Mutating a nanobody against a STAS/SEC14 domain-containing protein

Target, a STAS/SEC14 domain-containing protein from Celeribacter baekdonensis: MIRIDTLNDTALAVTLEGNITSDDIKVVETALEPMLQRPAPYGLMVDLTGFSDFTAGALFEDFRYEMSLIRRWNEFHHMSIVTDRNWVGTWVGMIQPLFPKIEIKLFGPDQRAEARAFAASVTSAPVT

Starting nanobody, numbered sequentially along the chain: QVQLQESGGGLVQPGGSLRLSCAASGTIENRLLLGWYRQAPGKERELVASILFNGITKYAESVEGRFTISRDNVKNTLYLQMNSLKPEDTAMYYCRDFVRDSWGQGTQVTVSS

The two are predicted to dock like this:
Amino acid sequence: MIRIDTLNDTALAVTLEGNITSDDIKVVETALEPMLQRPAPYGLMVDLTGFSDFTAGALFEDFRYEMSLIRRWNEFHHMSIVTDRNWVGTWVGMIQPLFPKIEIKLFGPDQRAEARAFAASVTSAPVT
Amino acid sequence: QVQLQESGGGLVQPGGSLRLSCAASGTIENRLLLGWYRQAPGKERELVASILFNGITKYAESVEGRFTISRDNVKNTLYLQMNSLKPEDTAMYYCRDFVRDSWGQGTQVTVSS
Repeated sequence: MIRIDTLNDTALAVTLEGNITSDDIKVVETALEPMLQRPAPYGLMVDLTGFSDFTAGALFEDFRYEMSLIRRWNEFHHMSIVTDRNWVGTWVGMIQPLFPKIEIKLFGPDQRAEARAFAASVTSAPVT
Repeated sequence: QVQLQESGGGLVQPGGSLRLSCAASGTIENRLLLGWYRQAPGKERELVASILFNGITKYAESVEGRFTISRDNVKNTLYLQMNSLKPEDTAMYYCRDFVRDSWGQGTQVTVSS
């Protein structure tokens, strides 16, 4: 299951709970579309504390859309990740060189307010 | 219940090659992050190589250019091709599923002059 919270015009918070399916990925894609119509840069918070795993379909959902999003990932200048699991740091270390414009920060489960603030700080505009 | 099982270790001369295999008891296609660790006697376990579901890899500096990690989603198997082996590569080698925090039992690699 995925829950979406709007932080402001250019920043979203995404919460992952349990096993993430291809339908869950479509929820994120739909939520991103209005924000991606605005000028970059963007912010994103991802809360992984409730995450278990992906289904095979979720990892490969909509190959065409995934390819277009890959080229736009550097438009996400602030990314906060809320987690208590060590493997996330390893994953970040593998992907960071591919996305040099993204500042990625890891936060503990008790630091959600700081994580939201970091994702939202890519813009000062109020949420409308 | 065995989730991951390594094989292919053994005794090899310096400069030789070995290919380690890690058979999974289920599909690996949906496994986000897999890797190989090694532990030499008296040392801490260290990450040697890792691979994402989409094929992106990362290597420890000490093995880069000599070792190649790969995955075969049809056979549900993770591989480590080890070339130009050195005595310093002597260790117990383990495969890991990072998200599930699952480990294999290990396979011994011994490089002796």

Every structure and binding outcome here was computed, and none was measured by experiment.

1. In the Glu29Ile variant, predicted recognition of the target was far poorer than with the starting nanobody, which remained the template (the best design so far). Glu29, in CDR1, had rested against target Phe60. Isoleucine might seem a natural partner for that ring, yet no reliable pose emerged, so the site may need a more flexible, polar side chain.

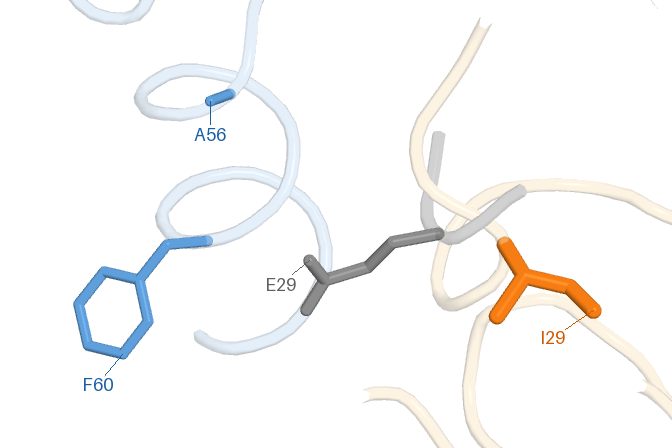
Glu29Ile near target Ala56 and Phe60, with the old side chain gray, the new one orange and target residues blue. The close-ups each come from a single predicted structure, whose polar contacts are dashed; the text counts only contacts that most of the models share.

2. For Leu33Asn, the prediction was greatly reduced binding, and the mutation was dropped. Leu33 of CDR1 had nestled against target Thr90, Trp91 and Met94, whereas the variant could not be placed with confidence. A polar amide probably paid too much for leaving water to lie on this largely hydrophobic surface.

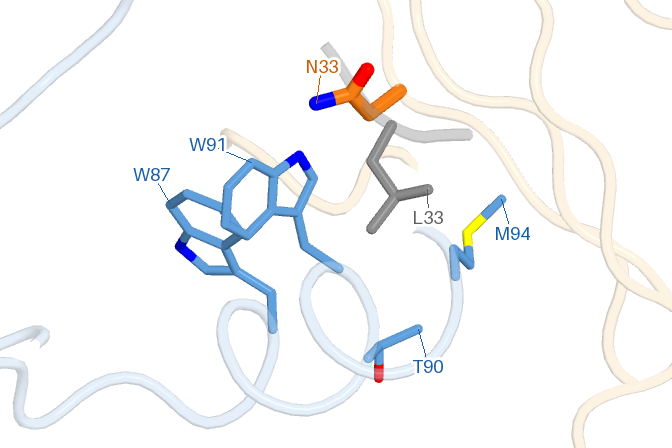
Leu33Asn laid onto the template's pose, with target Trp87, Thr90, Trp91 and Met94.

3. With Phe98Leu, modelled binding improved, and this became the template. In CDR3, Phe98 had touched target Trp87 and Thr90; leucine kept Thr90. Binder Leu33 now reached Trp87 and binder Asn54 met target Phe63, while binder Asn30 lost its hydrogen bond to the target Phe54 backbone and binder Phe53 left target Phe60. The smaller side chain may have let its neighbors settle more closely.

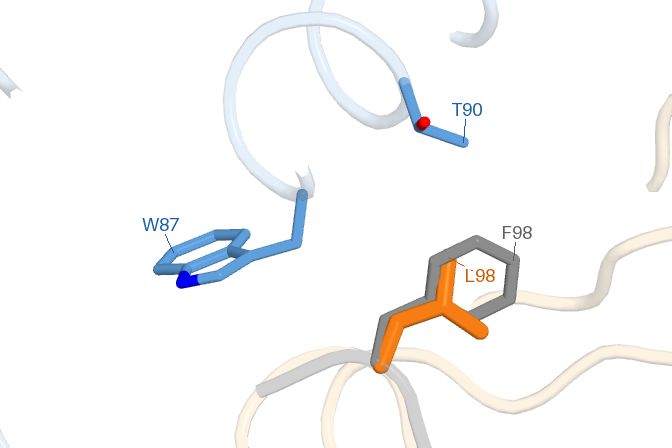
Phe98Leu beside target Trp87 and Thr90.

4. In the Leu32Phe variant, predicted recognition was better, so the template now carried both Leu32Phe and Phe98Leu. The CDR1 leucine had contacted target Phe54 and Trp87. Phenylalanine retained these and added target Leu59 and Trp91, suggesting that its broad, flat ring filled this aromatic pocket more completely.

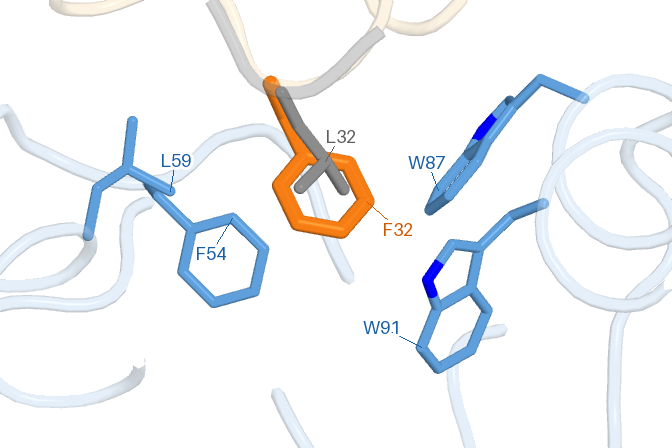
Leu32Phe among target Phe54, Leu59, Trp87 and Trp91.

5. Glu29Arg was predicted to do little to binding and was not kept. In this template Glu29 only grazed target Leu59. Arginine lay against target Phe60, which binder Phe53 also regained, but binder Asn54 lost target Phe63. Since either charge was tolerated and isoleucine had not been, flexibility and polarity seemed to matter more than the sign of the charge.

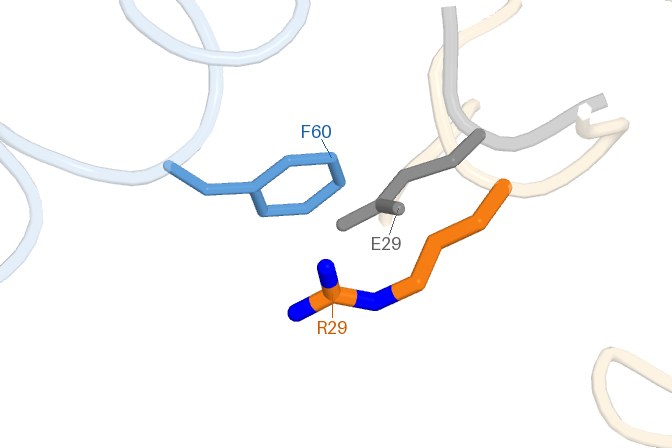
Glu29Arg next to target Phe60.

6. With Thr57Tyr, modelled binding was compromised, and the template stood. Thr57 of CDR2 had brushed target Met94, and tyrosine merely brushed target Leu98. The pose shifted, bringing binder Asn30, Phe32 and Leu47 against target Thr55, Phe51 and Met94, respectively. However, Phe32 lost target Trp91, and binder Leu33 lost target Thr90 and Met94. The new contacts apparently did not repay those lost at the center.

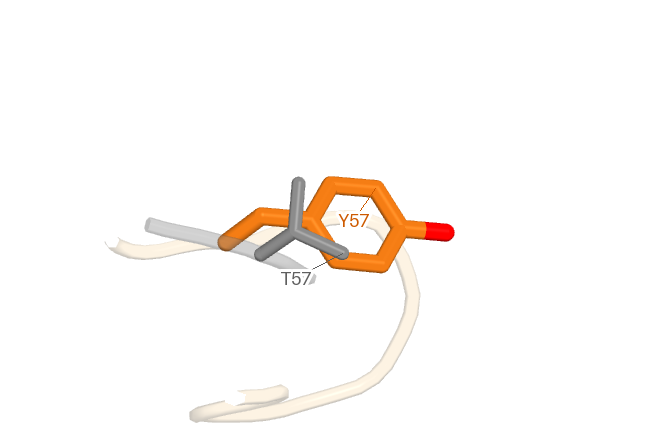
Thr57Tyr with the old binder laid onto the new pose and no target residue close enough to draw.

7. In the Phe32Trp variant, predicted recognition was much poorer, so phenylalanine stayed. Tryptophan retained target Phe54, Leu59 and Trp87, reached target Phe51 and formed a hydrogen bond to target Asp53. It gave up target Trp91, though, and binder Leu33 came off target Thr90. With leucine seemingly too small for this pocket, tryptophan was probably too large.

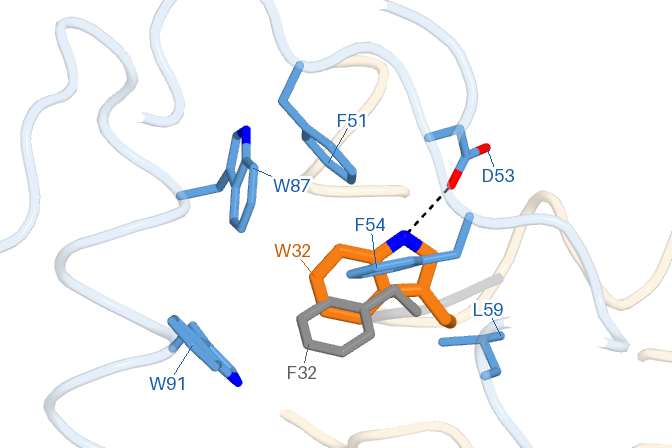
Phe32Trp among target Phe51, Asp53, Phe54, Leu59, Trp87 and Trp91.

8. The prediction for Leu98Ile was sharply reduced binding, and leucine was retained. In this template binder Leu98 touched both target Trp87 and Thr90. Isoleucine held only Trp87, and binder Leu33 lost its own contact with that ring. Isoleucine branches closer to the backbone than leucine or phenylalanine, so shape rather than hydrophobicity was the likely problem.

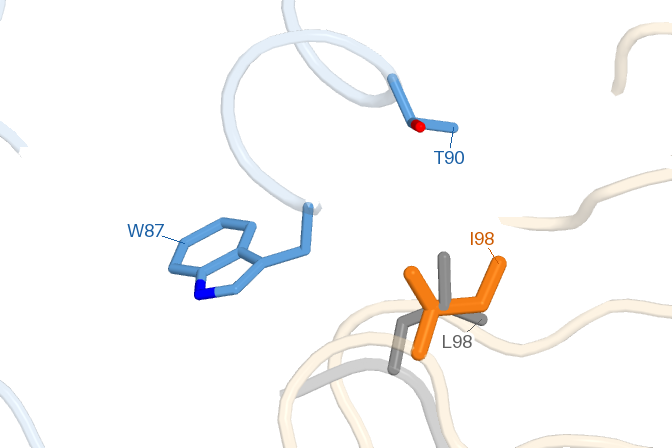
Leu98Ile beside target Trp87 and Thr90.

9. With Phe53Ile, modelled binding was weakened, and the mutation was set aside. The CDR2 phenylalanine had spanned target Leu59 and Phe63, but isoleucine reached only Leu59. Binder Lys58 also lost its hydrogen bond to the target Gly93 backbone. A ring seemed necessary to cover both hydrophobic partners.

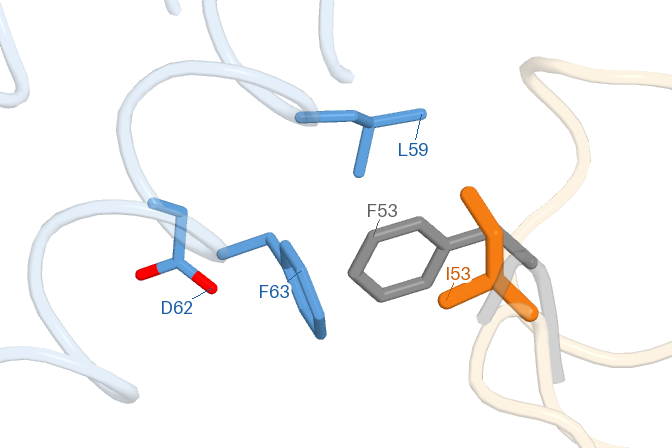
Phe53Ile near target Leu59, Asp62 and Phe63.

10. In the Leu52Tyr variant, predicted recognition was far poorer, leaving the template unchanged. Leu52 of CDR2 had sat against target Trp91 and Met94, and with tyrosine no dependable pose was found. There may have been neither room for the longer ring nor a partner for its hydroxyl.

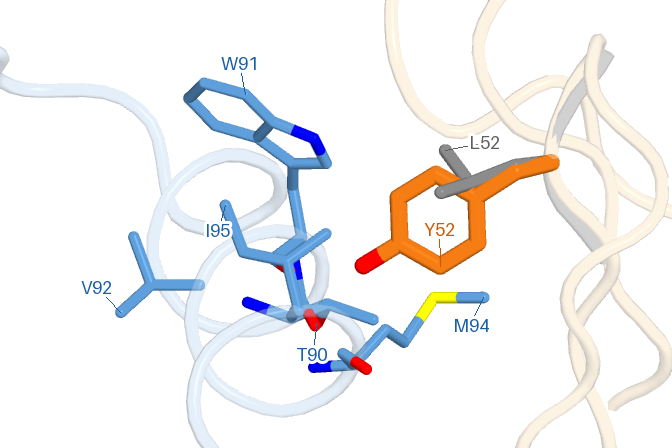
Leu52Tyr laid onto the template's pose, with target Thr90, Trp91, Val92, Met94 and Ile95.

11. Arg100Val was predicted to reduce binding greatly and was discarded. Arg100, in CDR3, had formed a salt bridge with target Asp53. Short, uncharged valine could not replace it, and the modelled complex became uncertain, suggesting that this charge pair helped to orient the nanobody.

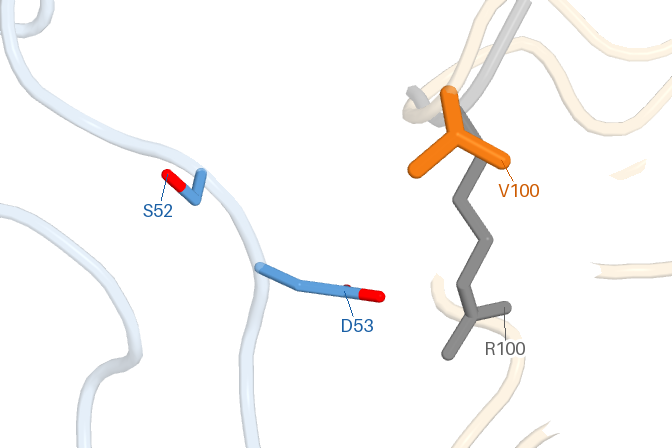
Arg100Val laid onto the template's pose, with target Ser52 and Asp53.

12. With Asn54Asp, modelled binding was essentially untouched, and the template kept asparagine. Both residues at this CDR2 position leaned on target Phe63. They are nearly identical in shape, which was probably what the contact depended on, and the added charge brought no evident benefit or penalty.

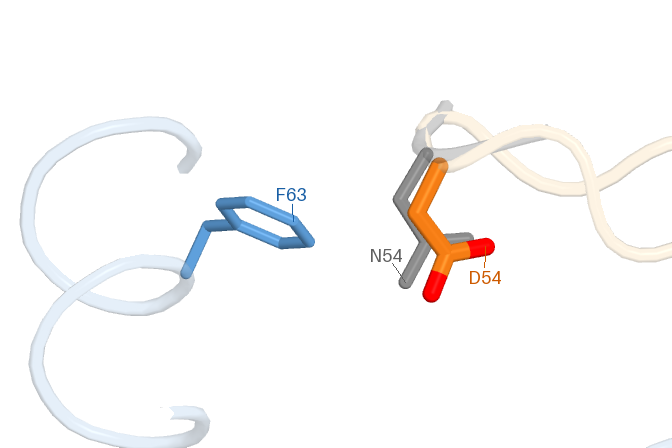
Asn54Asp beside target Phe63.

13. In the Asp101Trp variant, predicted recognition was much poorer, and it went no further. Asp101 of CDR3 had made no lasting contact with the target, yet the variant had no trustworthy pose. The contacts did not explain this; a bulky ring may have disturbed the loop that presents binder Leu98 and Arg100.

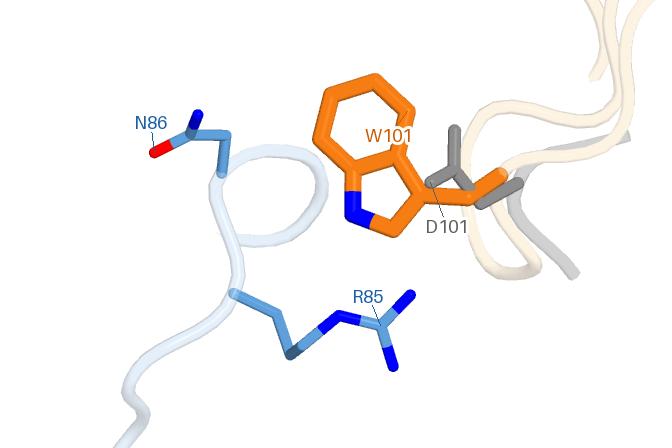
Asp101Trp laid onto the template's pose, with target Arg85 and Asn86.

14. For Ile28Leu, the prediction was enhanced binding, and it joined Leu32Phe and Phe98Leu in the template. Neither side chain at this CDR1 position touched the target consistently, so direct contacts could not account for the gain. Leucine may have supported a more suitable loop shape.

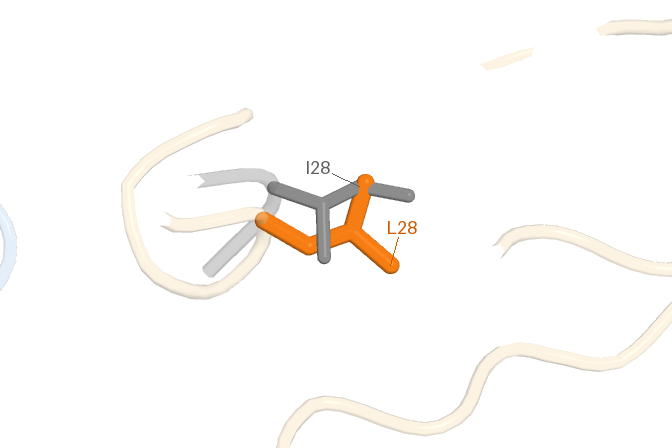
Ile28Leu, with no target residue close enough to draw.

15. With Ile51Tyr, modelled binding was severely compromised, so isoleucine stayed. Ile51 of CDR2 had only skimmed target Met94, and tyrosine made no stable contact. In a shifted pose, binder Phe32 met target Phe51, while binder Leu52 gained target Ile95 and a backbone hydrogen bond to target Trp91. As with Thr57Tyr, Phe32 lost Trp91 and binder Leu33 lost target Thr90 and Met94, again suggesting that this packing was hard to replace.

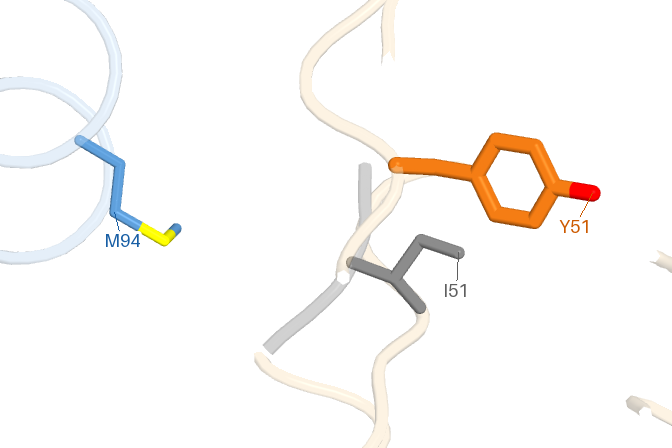
Ile51Tyr near target Met94.

16. In the Phe53Asn variant, predicted recognition was far poorer, and phenylalanine was kept. Where the ring had covered target Leu59 and Phe63, asparagine scarcely reached Leu59. The penalty was greater than for isoleucine, consistent with a site that rewards both size and hydrophobicity.

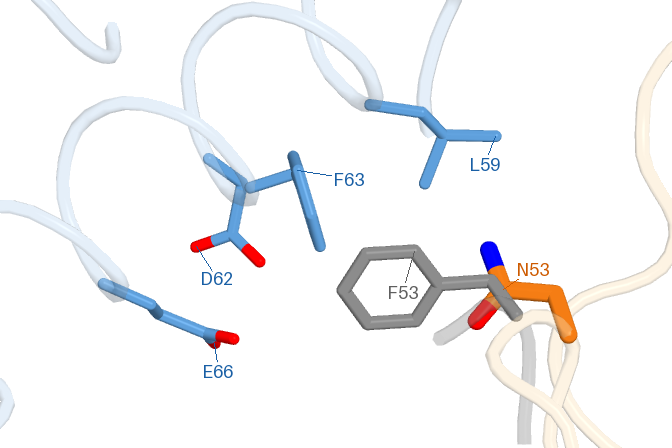
Phe53Asn near target Leu59, Asp62, Phe63 and Glu66.

17. Lys58Ile was predicted to reduce binding greatly and was not adopted. Lys58 of CDR2 had lain along target Met94 and donated a hydrogen bond to the target Gly93 backbone. The variant yielded no credible pose, perhaps because isoleucine has neither lysine's reach nor its terminal amine.

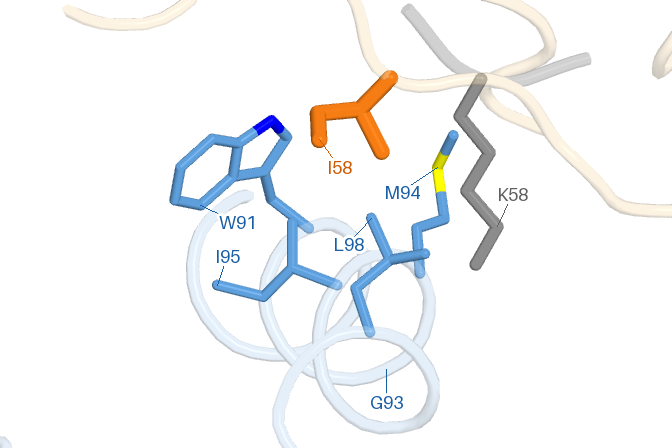
Lys58Ile near target Trp91, Gly93, Met94, Ile95 and Leu98.

The best design carried Ile28Leu, Leu32Phe and Phe98Leu. It had a confidently modelled interface and was predicted to bind far better than the starting nanobody.

Final nanobody: QVQLQESGGGLVQPGGSLRLSCAASGTLENRFLLGWYRQAPGKERELVASILFNGITKYAESVEGRFTISRDNVKNTLYLQMNSLKPEDTAMYYCRDLVRDSWGQGTQVTVSS

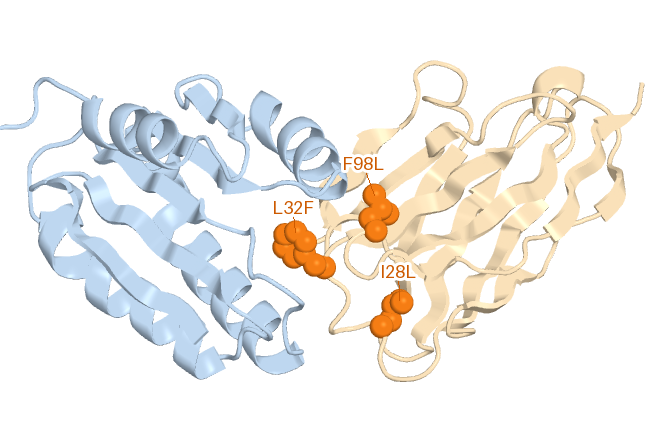
The final complex, with the target pale blue, the binder pale orange and the side chains that differ from the start as orange spheres.

The predictions favored close-fitting hydrophobic side chains over the target's helical surface at Trp87, Thr90, Trp91 and Met94. On the binder, that meant phenylalanine at 32, which also met target Phe54, and leucine at 33, 52 and 98. They favored another phenylalanine at binder position 53 to span target Leu59 and Phe63, and leucine at 28 for reasons the contacts left open.

Around this core, the models favored long, positively charged binder residues: Arg100 for target Asp53 and Lys58 for the target Gly93 backbone. The final model also showed hydrogen bonds from binder Asn54 to target Glu66 and from the binder Val99 backbone to target Arg85, though neither was tested in that design. Binder position 29 tolerated glutamate or arginine, and 54 tolerated asparagine or aspartate.

The predictions argued against tryptophan at binder positions 32 and 101, tyrosine at 51, 52 and 57, asparagine at 33 and 53, isoleucine at 29, 53, 58 and 98, and valine at 100. Above all, they disfavored trading the central packing on target Thr90, Trp91 and Met94 for new contacts elsewhere.